# Substitutions in a helical minibinder against ferritin

The starting design is a 74-residue minibinder that lays its second helix against the helices of a Bacteroidota ferritin.

Target sequence: MLSKKLEKAIIEQIKAEEESSRLYLSMASWCEVNGFAGAAQFLFAHATEEREHALKFLYYVNDRGGHARVQALEEPVCEFKSLQAVFEQVLEHEILVTSLINNLVALSMDEKDFTTHNFLQWFVTEQIEEESLARSILDKFKLAAGEKGGLFHIDKELAGMAAAEAAAGGE

Starting binder: SIEAIIQRIRRISARLKILAKIRAKAPGSDEGLKIFRVIRKLRLRRWFLKRELRRAAAAEGKEGDPEVLEALSQ

Computed backbone of the complex, before any changes:
Amino acid sequence: MLSKKLEKAIIEQIKAEEESSRLYLSMASWCEVNGFAGAAQFLFAHATEEREHALKFLYYVNDRGGHARVQALEEPVCEFKSLQAVFEQVLEHEILVTSLINNLVALSMDEKDFTTHNFLQWFVTEQIEEESLARSILDKFKLAAGEKGGLFHIDKELAGMAAAEAAAGGE
Amino acid sequence: SIEAIIQRIRRISARLKILAKIRAKAPGSDEGLKIFRVIRKLRLRRWFLKRELRRAAAAEGKEGDPEVLEALSQ
Repeated sequence: MLSKKLEKAIIEQIKAEEESSRLYLSMASWCEVNGFAGAAQFLFAHATEEREHALKFLYYVNDRGGHARVQALEEPVCEFKSLQAVFEQVLEHEILVTSLINNLVALSMDEKDFTTHNFLQWFVTEQIEEESLARSILDKFKLAAGEKGGLFHIDKELAGMAAAEAAAGGE
Repeated sequence: SIEAIIQRIRRISARLKILAKIRAKAPGSDEGLKIFRVIRKLRLRRWFLKRELRRAAAAEGKEGDPEVLEALSQ
């Protein structure tokens, strides 16, 4: 059975994952109106994934006999200085989410809730890869610095990642 | 049906094994990053399918079925 302390903490995590989804949606919208269609597609897909992360936490709370109450969300930032600034904020945000997941892991250990500890390991593993992906995208901006057509090339690569994910989603 | 859910889990697990091998050759490359996003989506879908399977098996009294247990271990 899930403790009230863990239930409350996981409900806060549901909110955090939903806010991640809305942040990525806001970034996607900005990218689209600013001519970065590939980045927009990538970030739209990323927003969908973050909503699924929220659903995974929600189902877990309910499966453990709690009630995943849905909380109000804050308005995300909607203005960005550049495409590179968008992805700098993506990395910064993923690092924040990693810290939140680590806090849940610590709480599960303090309460000796090994079922919750095991459930959280899925997210621990995913956050390693999320940070790595964000860093790799930012490395592309550094490599393209001052290169003619660099932003276009990066945007095209992001479209390719989104397309690959969409093709796999048929399962 | 329980059997349909089991088959979907098995197909995803088979794909994940293949994709993991491909990605391991160049995990930080452009191709590796594309494969990571596919792996992530499939792992998440499999988790939701396992949840569906648990609920269906409980509804039919099949929690101990070897095929169900095998699929849940994927």

The target surface is rich in acidic residues, which form salt bridges with binder Arg37, Arg40, Lys41, Arg43 and Arg51. Between these, binder Leu33, Phe36, Leu44, Trp47 and Phe48 rest against the target, while arginines on the first helix add further contacts. All structures and binding effects described here come from computation, not from measurement.

Each design modifies the parent sequence, meaning the best binder so far.

## Leucine 44 to tryptophan

Binder Leu44 sits against target Glu52, His53 and Trp122. With tryptophan here, predicted affinity decreases. No reliable binding pose emerges, but the large ring may be hard to accommodate.

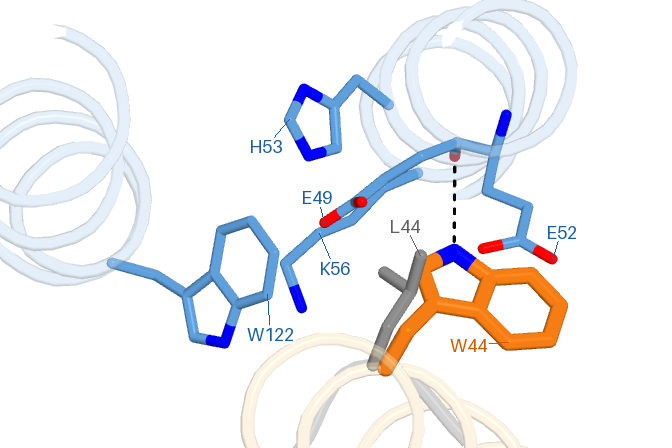
Leucine 44 to tryptophan near target Glu52, His53 and Trp122, with the old side chain gray, the new one orange and target residues blue. Only one of the repeated predictions is pictured each time, with dashes for its possible hydrogen bonds; the text goes by what most predictions agree on, which may be fewer bonds.

## Lysine 34 to glutamate and phenylalanine 48 to isoleucine

Binder Lys34 touches target Gly160 and Met161, while Phe48 lies on target Glu52, Leu55, Lys56 and Tyr59. This design is expected to be a much weaker binder. Its placement is uncertain, and neither substitution can be blamed alone.

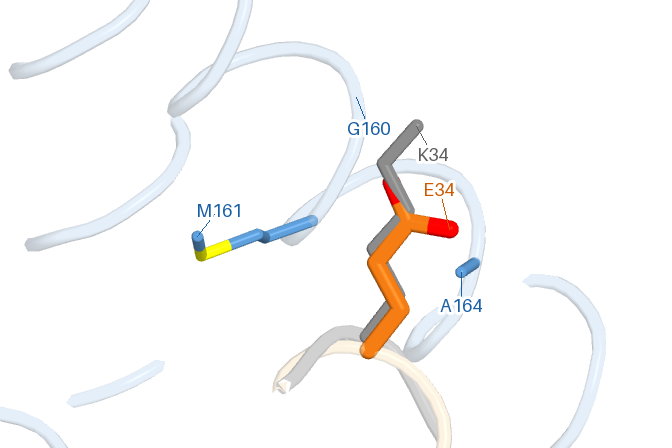
Lysine 34 to glutamate beside target Gly160, Met161 and Ala164.

## Arginine 11 to lysine

Binder Arg11, on the first helix, pairs with target Glu171. Computed binding is essentially unchanged by lysine. The new residue makes no lasting target contact, suggesting that this salt bridge is dispensable.

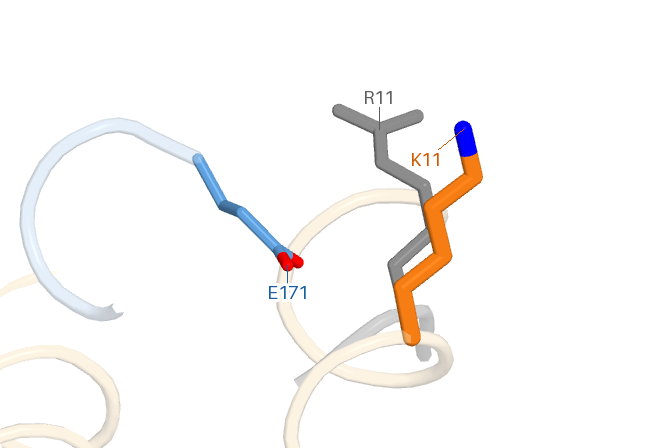
Arginine 11 to lysine near target Glu171.

## Arginine 43 to tyrosine

Binder Arg43 leans on target Trp122 and bridges to Glu126. Predicted affinity stays about level. Tyrosine only grazes Trp122, but binder Arg40 takes up the bridge to Glu126, which may compensate. The parent sequence is retained.

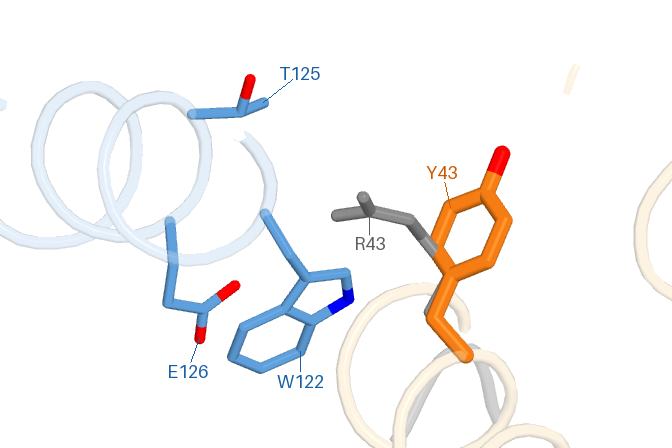
Arginine 43 to tyrosine with target Trp122, Thr125 and Glu126.

## Arginine 51 to lysine

Binder Arg51 rests on target Tyr59 and pairs with Asp63. The lysine design underperforms in silico and cannot be placed with confidence. Since charge is conserved, arginine's reach or flat guanidinium group probably matters.

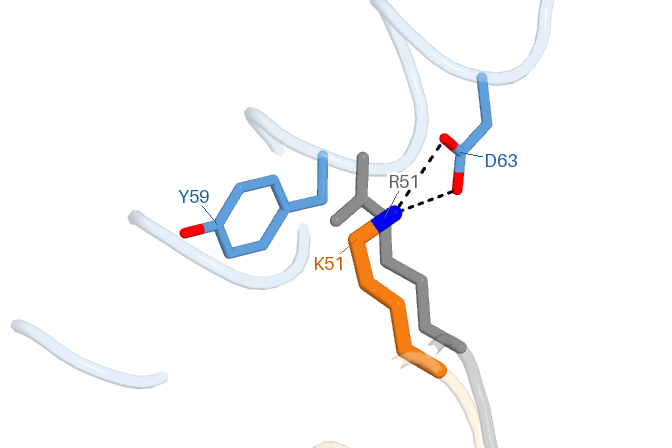
Arginine 51 to lysine beside target Tyr59 and Asp63.

## Valine 38 to asparagine

Binder Val38 touches target Ala168. Asparagine is expected to hurt binding. The model offers no dependable pose, though a polar amide would plausibly be a poor partner for alanine's methyl group.

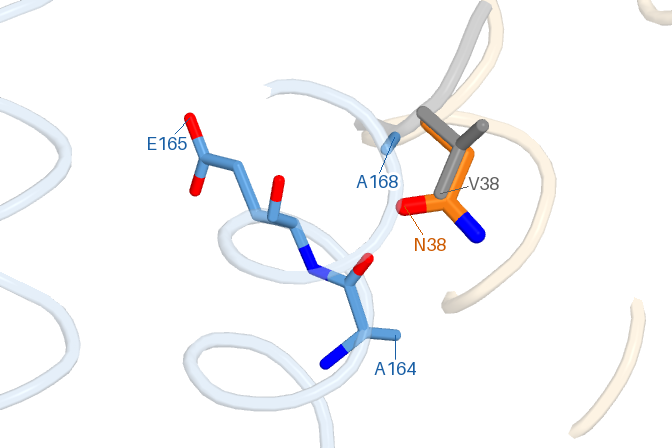
Valine 38 to asparagine near target Ala164, Glu165 and Ala168.

## Phenylalanine 36 to leucine

Binder Phe36 lies against target Glu129 and Leu133. With leucine, computed binding goes up, and this design becomes the parent sequence. Leu36 still touches Glu129, and neighbouring salt bridges rearrange: binder Arg40 and Arg43 gain partners while Arg23 and Lys41 lose theirs. A smaller, nonaromatic side chain may fit more easily here.

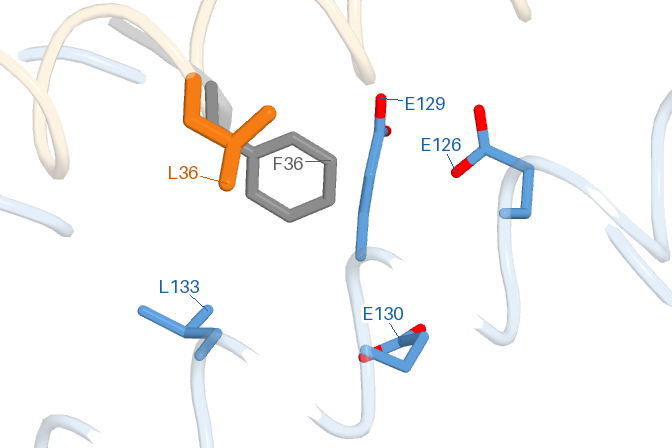
Phenylalanine 36 to leucine beside target Glu129 and Leu133.

## Aspartate 30 to serine and arginine 40 to lysine

Binder Asp30 pairs with target Lys140 but sits near the like charge of Glu157. Binder Arg40 bridges to target Glu49, Glu126 and Glu130. Predicted affinity increases greatly, and both substitutions are carried forward. Ser30 hydrogen-bonds to Glu157, while Lys40 preserves those salt bridges. Relief of repulsion and a slimmer cation could both contribute, but this design cannot separate them.

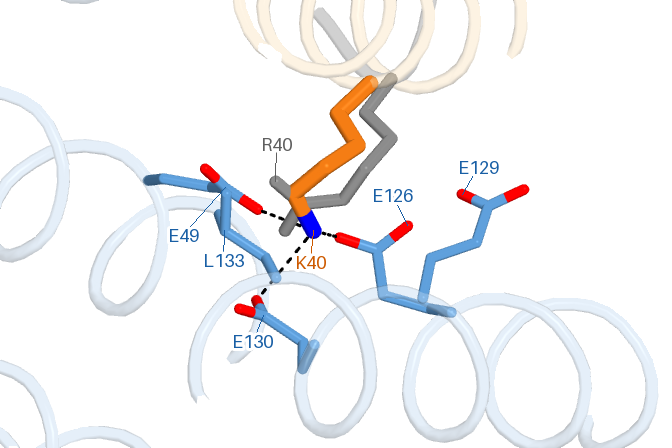
Arginine 40 to lysine among target Glu49, Glu126 and Glu130.

## Leucine 36 to methionine

Binder Leu36 now touches target Glu129 and Leu133. Methionine performs about equally in silico and is not adopted. It keeps only the Leu133 contact, so the site seems to tolerate different nonaromatic hydrophobic shapes.

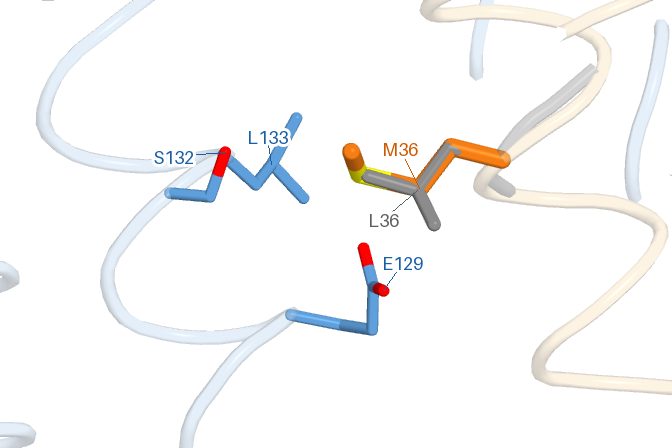
Leucine 36 to methionine near target Glu129, Ser132 and Leu133.

## Lysine 34 to phenylalanine

Binder Lys34 runs along target Gly160, Met161 and Ala164. Computed binding goes down with phenylalanine. The ring touches target Glu157 instead of Ala164, and losing a positive charge near this acidic surface may be the cost.

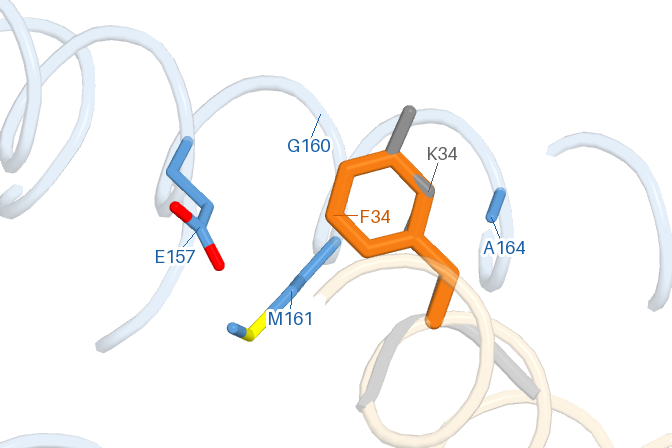
Lysine 34 to phenylalanine with target Glu157, Gly160, Met161 and Ala164.

## Leucine 36 to tyrosine

Tyrosine replaces binder Leu36 against target Glu129 and Leu133. Predicted affinity decreases sharply, despite new hydrogen bonds to the target backbone at Glu129 and Glu130. Alongside the phenylalanine and methionine results, this suggests that aromatic rings fit poorly here.

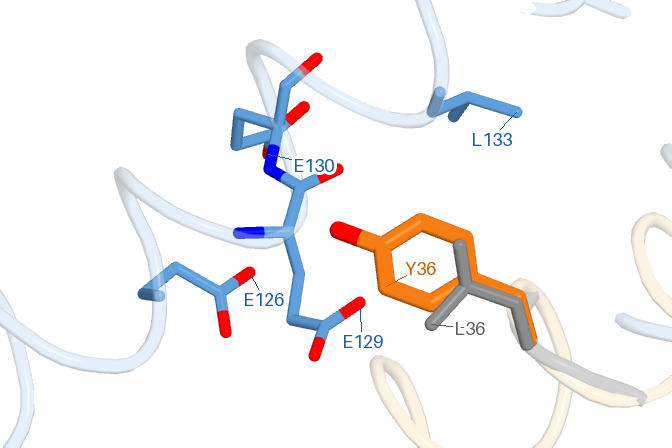
Leucine 36 to tyrosine beside target Glu129, Glu130 and Leu133.

## Leucine 44 to asparagine

Binder Leu44 contacts target Glu52, His53 and Trp122. The asparagine design is expected to be a stronger binder and becomes the parent sequence. Asn44 hydrogen-bonds to target Glu52 and Lys56, and binder Trp47 now reaches target Trp122, although Ser30 loses its hydrogen bond. An amide both donates and accepts hydrogen bonds, which probably suits these charged neighbours better than leucine or tryptophan does.

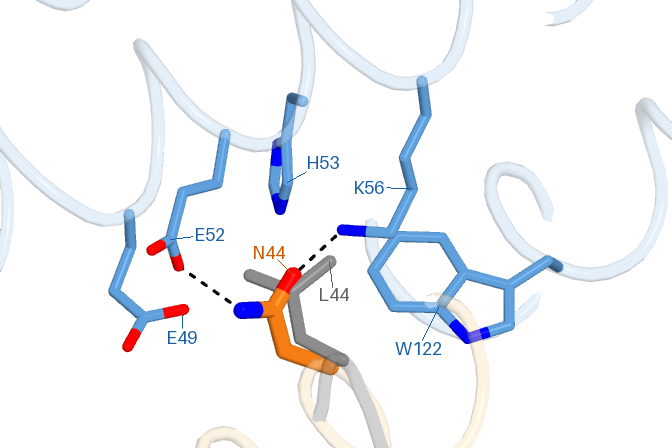
Leucine 44 to asparagine near target Glu52, Lys56 and Trp122.

## Serine 29 to aspartate and tryptophan 47 to tyrosine

Binder Ser29, in a loop, brushes target Lys140, while Trp47 rests on target Lys56, Phe119 and Trp122. Together the substitutions are expected to hurt considerably. Both new residues keep the same partners, so the contacts do not explain the loss.

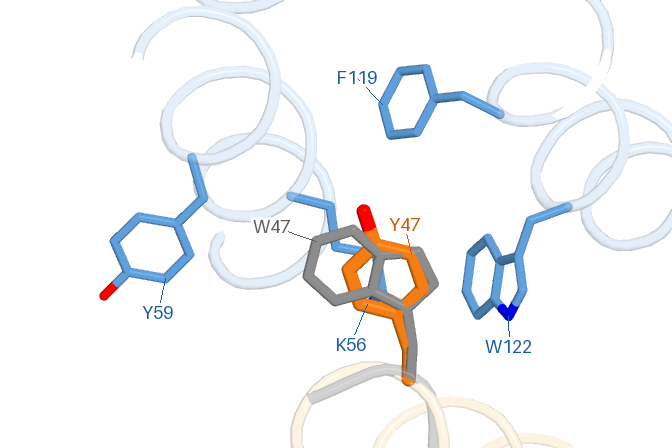
Tryptophan 47 to tyrosine with target Lys56, Phe119 and Trp122.

## Lysine 40 to arginine

Binder Lys40 now pairs with target Glu126 and Glu130. Restoring arginine underperforms in silico. It adds a bridge to target Glu49, but binder Arg43 loses its hold on target Trp122 and Thr125. The bulkier cation may disturb its neighbour.

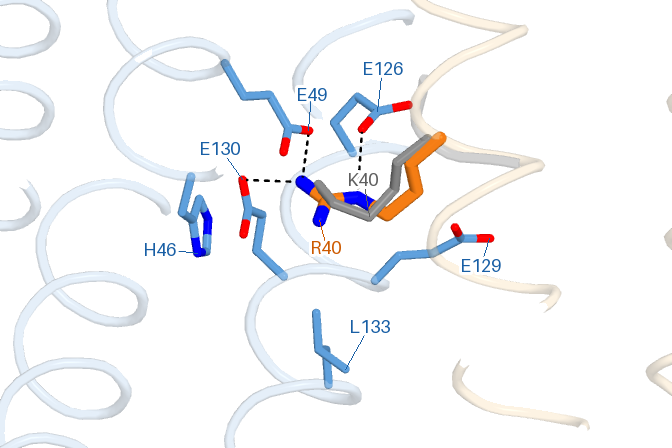
Lysine 40 to arginine among target Glu49, Glu126 and Glu130.

## Arginine 37 to leucine and lysine 40 to tyrosine

Binder Arg37 touches target Phe42, Leu133 and Met161 and pairs with Glu165, while Lys40 bridges to target Glu126 and Glu130. Computed binding goes down steeply. Both replacements touch the same partners without forming salt bridges, so either lost charge could matter.

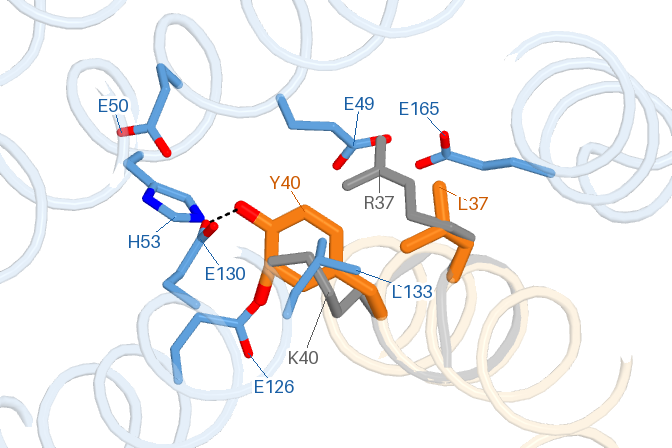
Arginine 37 to leucine and lysine 40 to tyrosine near target Glu126, Glu130, Leu133 and Glu165.

## Tryptophan 47 to phenylalanine and phenylalanine 48 to leucine

Binder Trp47 meets target Lys56, Phe119 and Trp122, and Phe48 covers target Glu52, Leu55, Lys56 and Tyr59. This design is expected to be a weaker binder. Phe47 keeps its partners, whereas Leu48 merely skims Tyr59. Reduced packing is a likely cause, though neither substitution is isolated.

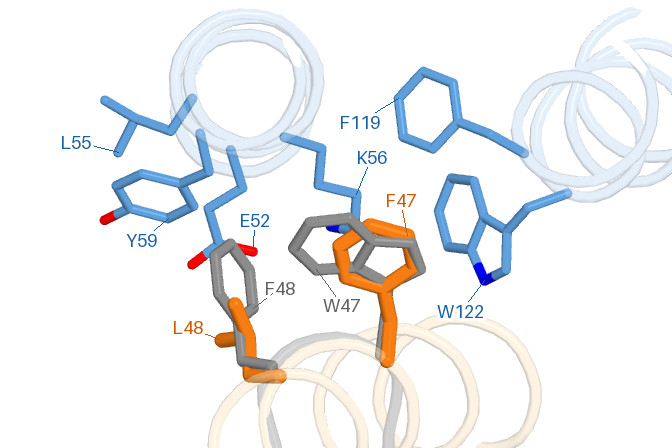
Tryptophan 47 to phenylalanine and phenylalanine 48 to leucine beside target Lys56, Tyr59, Phe119 and Trp122.

## Arginine 37 to leucine

Binder Arg37, lying against target Phe42, Leu133, Met161 and Glu165, is now replaced alone. Predicted affinity hardly moves, and the parent sequence stands. Leucine preserves the packing without the Glu165 salt bridge. The earlier paired loss therefore probably arose from tyrosine 40, alone or in combination.

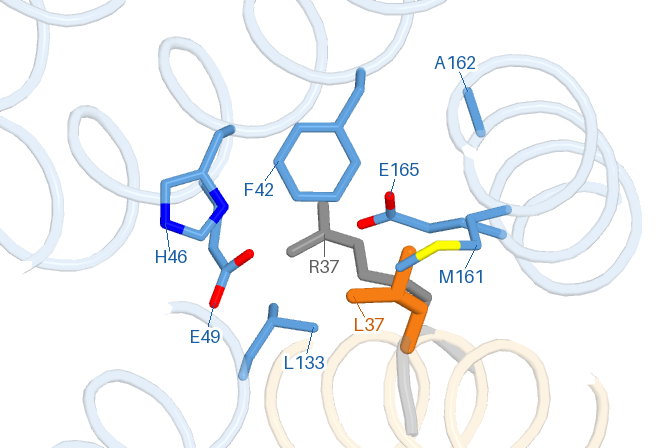
Arginine 37 to leucine with target Phe42, Leu133, Met161 and Glu165.

## Tryptophan 47 to glutamate

Glutamate replaces binder Trp47 against target Lys56, Phe119 and Trp122. The design underperforms by a wide margin in silico. Glu47 touches only Trp122, and a short, charged side chain probably cannot cover this largely aromatic patch.

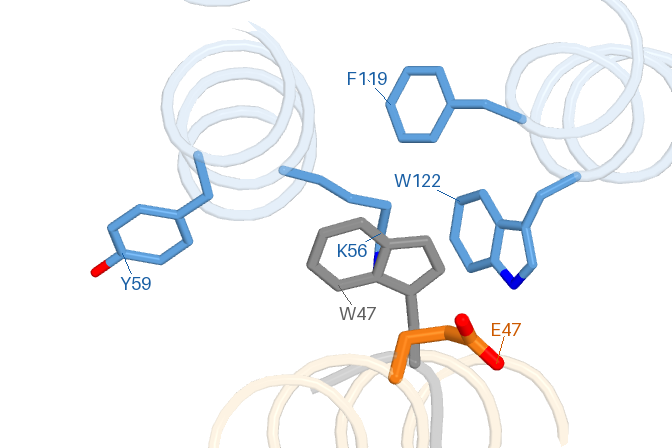
Tryptophan 47 to glutamate near target Lys56, Phe119 and Trp122.

## The final design and what the target favors

The best design combines aspartate 30 to serine, phenylalanine 36 to leucine, arginine 40 to lysine and leucine 44 to asparagine. It is expected to be a much stronger binder than the starting design, and its interface is modelled with confidence.

Final binder: SIEAIIQRIRRISARLKILAKIRAKAPGSSEGLKILRVIKKLRNRRWFLKRELRRAAAAEGKEGDPEVLEALSQ

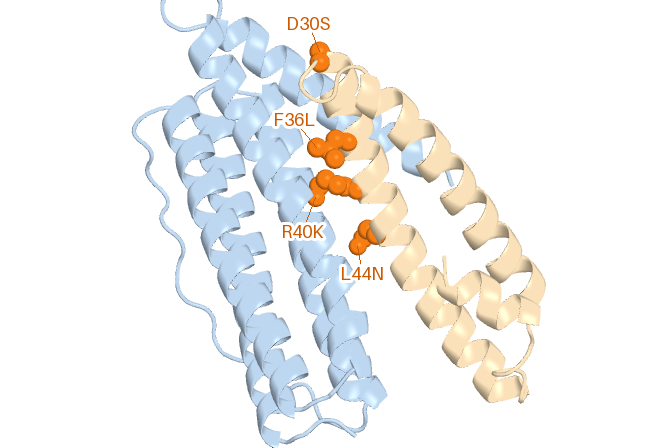
The final complex, with the target pale blue, the binder pale orange and side chains that differ from the start as orange spheres.

The predictions favor a positively charged second helix with carefully matched side chains. Binder position 40 does best with lysine facing target Glu126 and Glu130, whereas position 51 prefers arginine against target Tyr59 and Asp63. Position 44 favors asparagine, which bonds to target Glu52 and Lys56. Serine at position 30 may help by avoiding repulsion from target Glu157, though it was never tested alone.

For packing, the predictions favor leucine or methionine at binder position 36 and retention of Lys34 and Val38. They also support keeping the rings of Trp47 and Phe48, although Phe48 was changed only alongside other residues. Binder positions 11, 37 and 43 each tolerate the single replacement tried. The choices to avoid are aromatic rings at 34, 36, 44 and probably 40, asparagine at 38, and glutamate at 47. An extra hydrogen bond or salt bridge does not by itself ensure higher predicted affinity.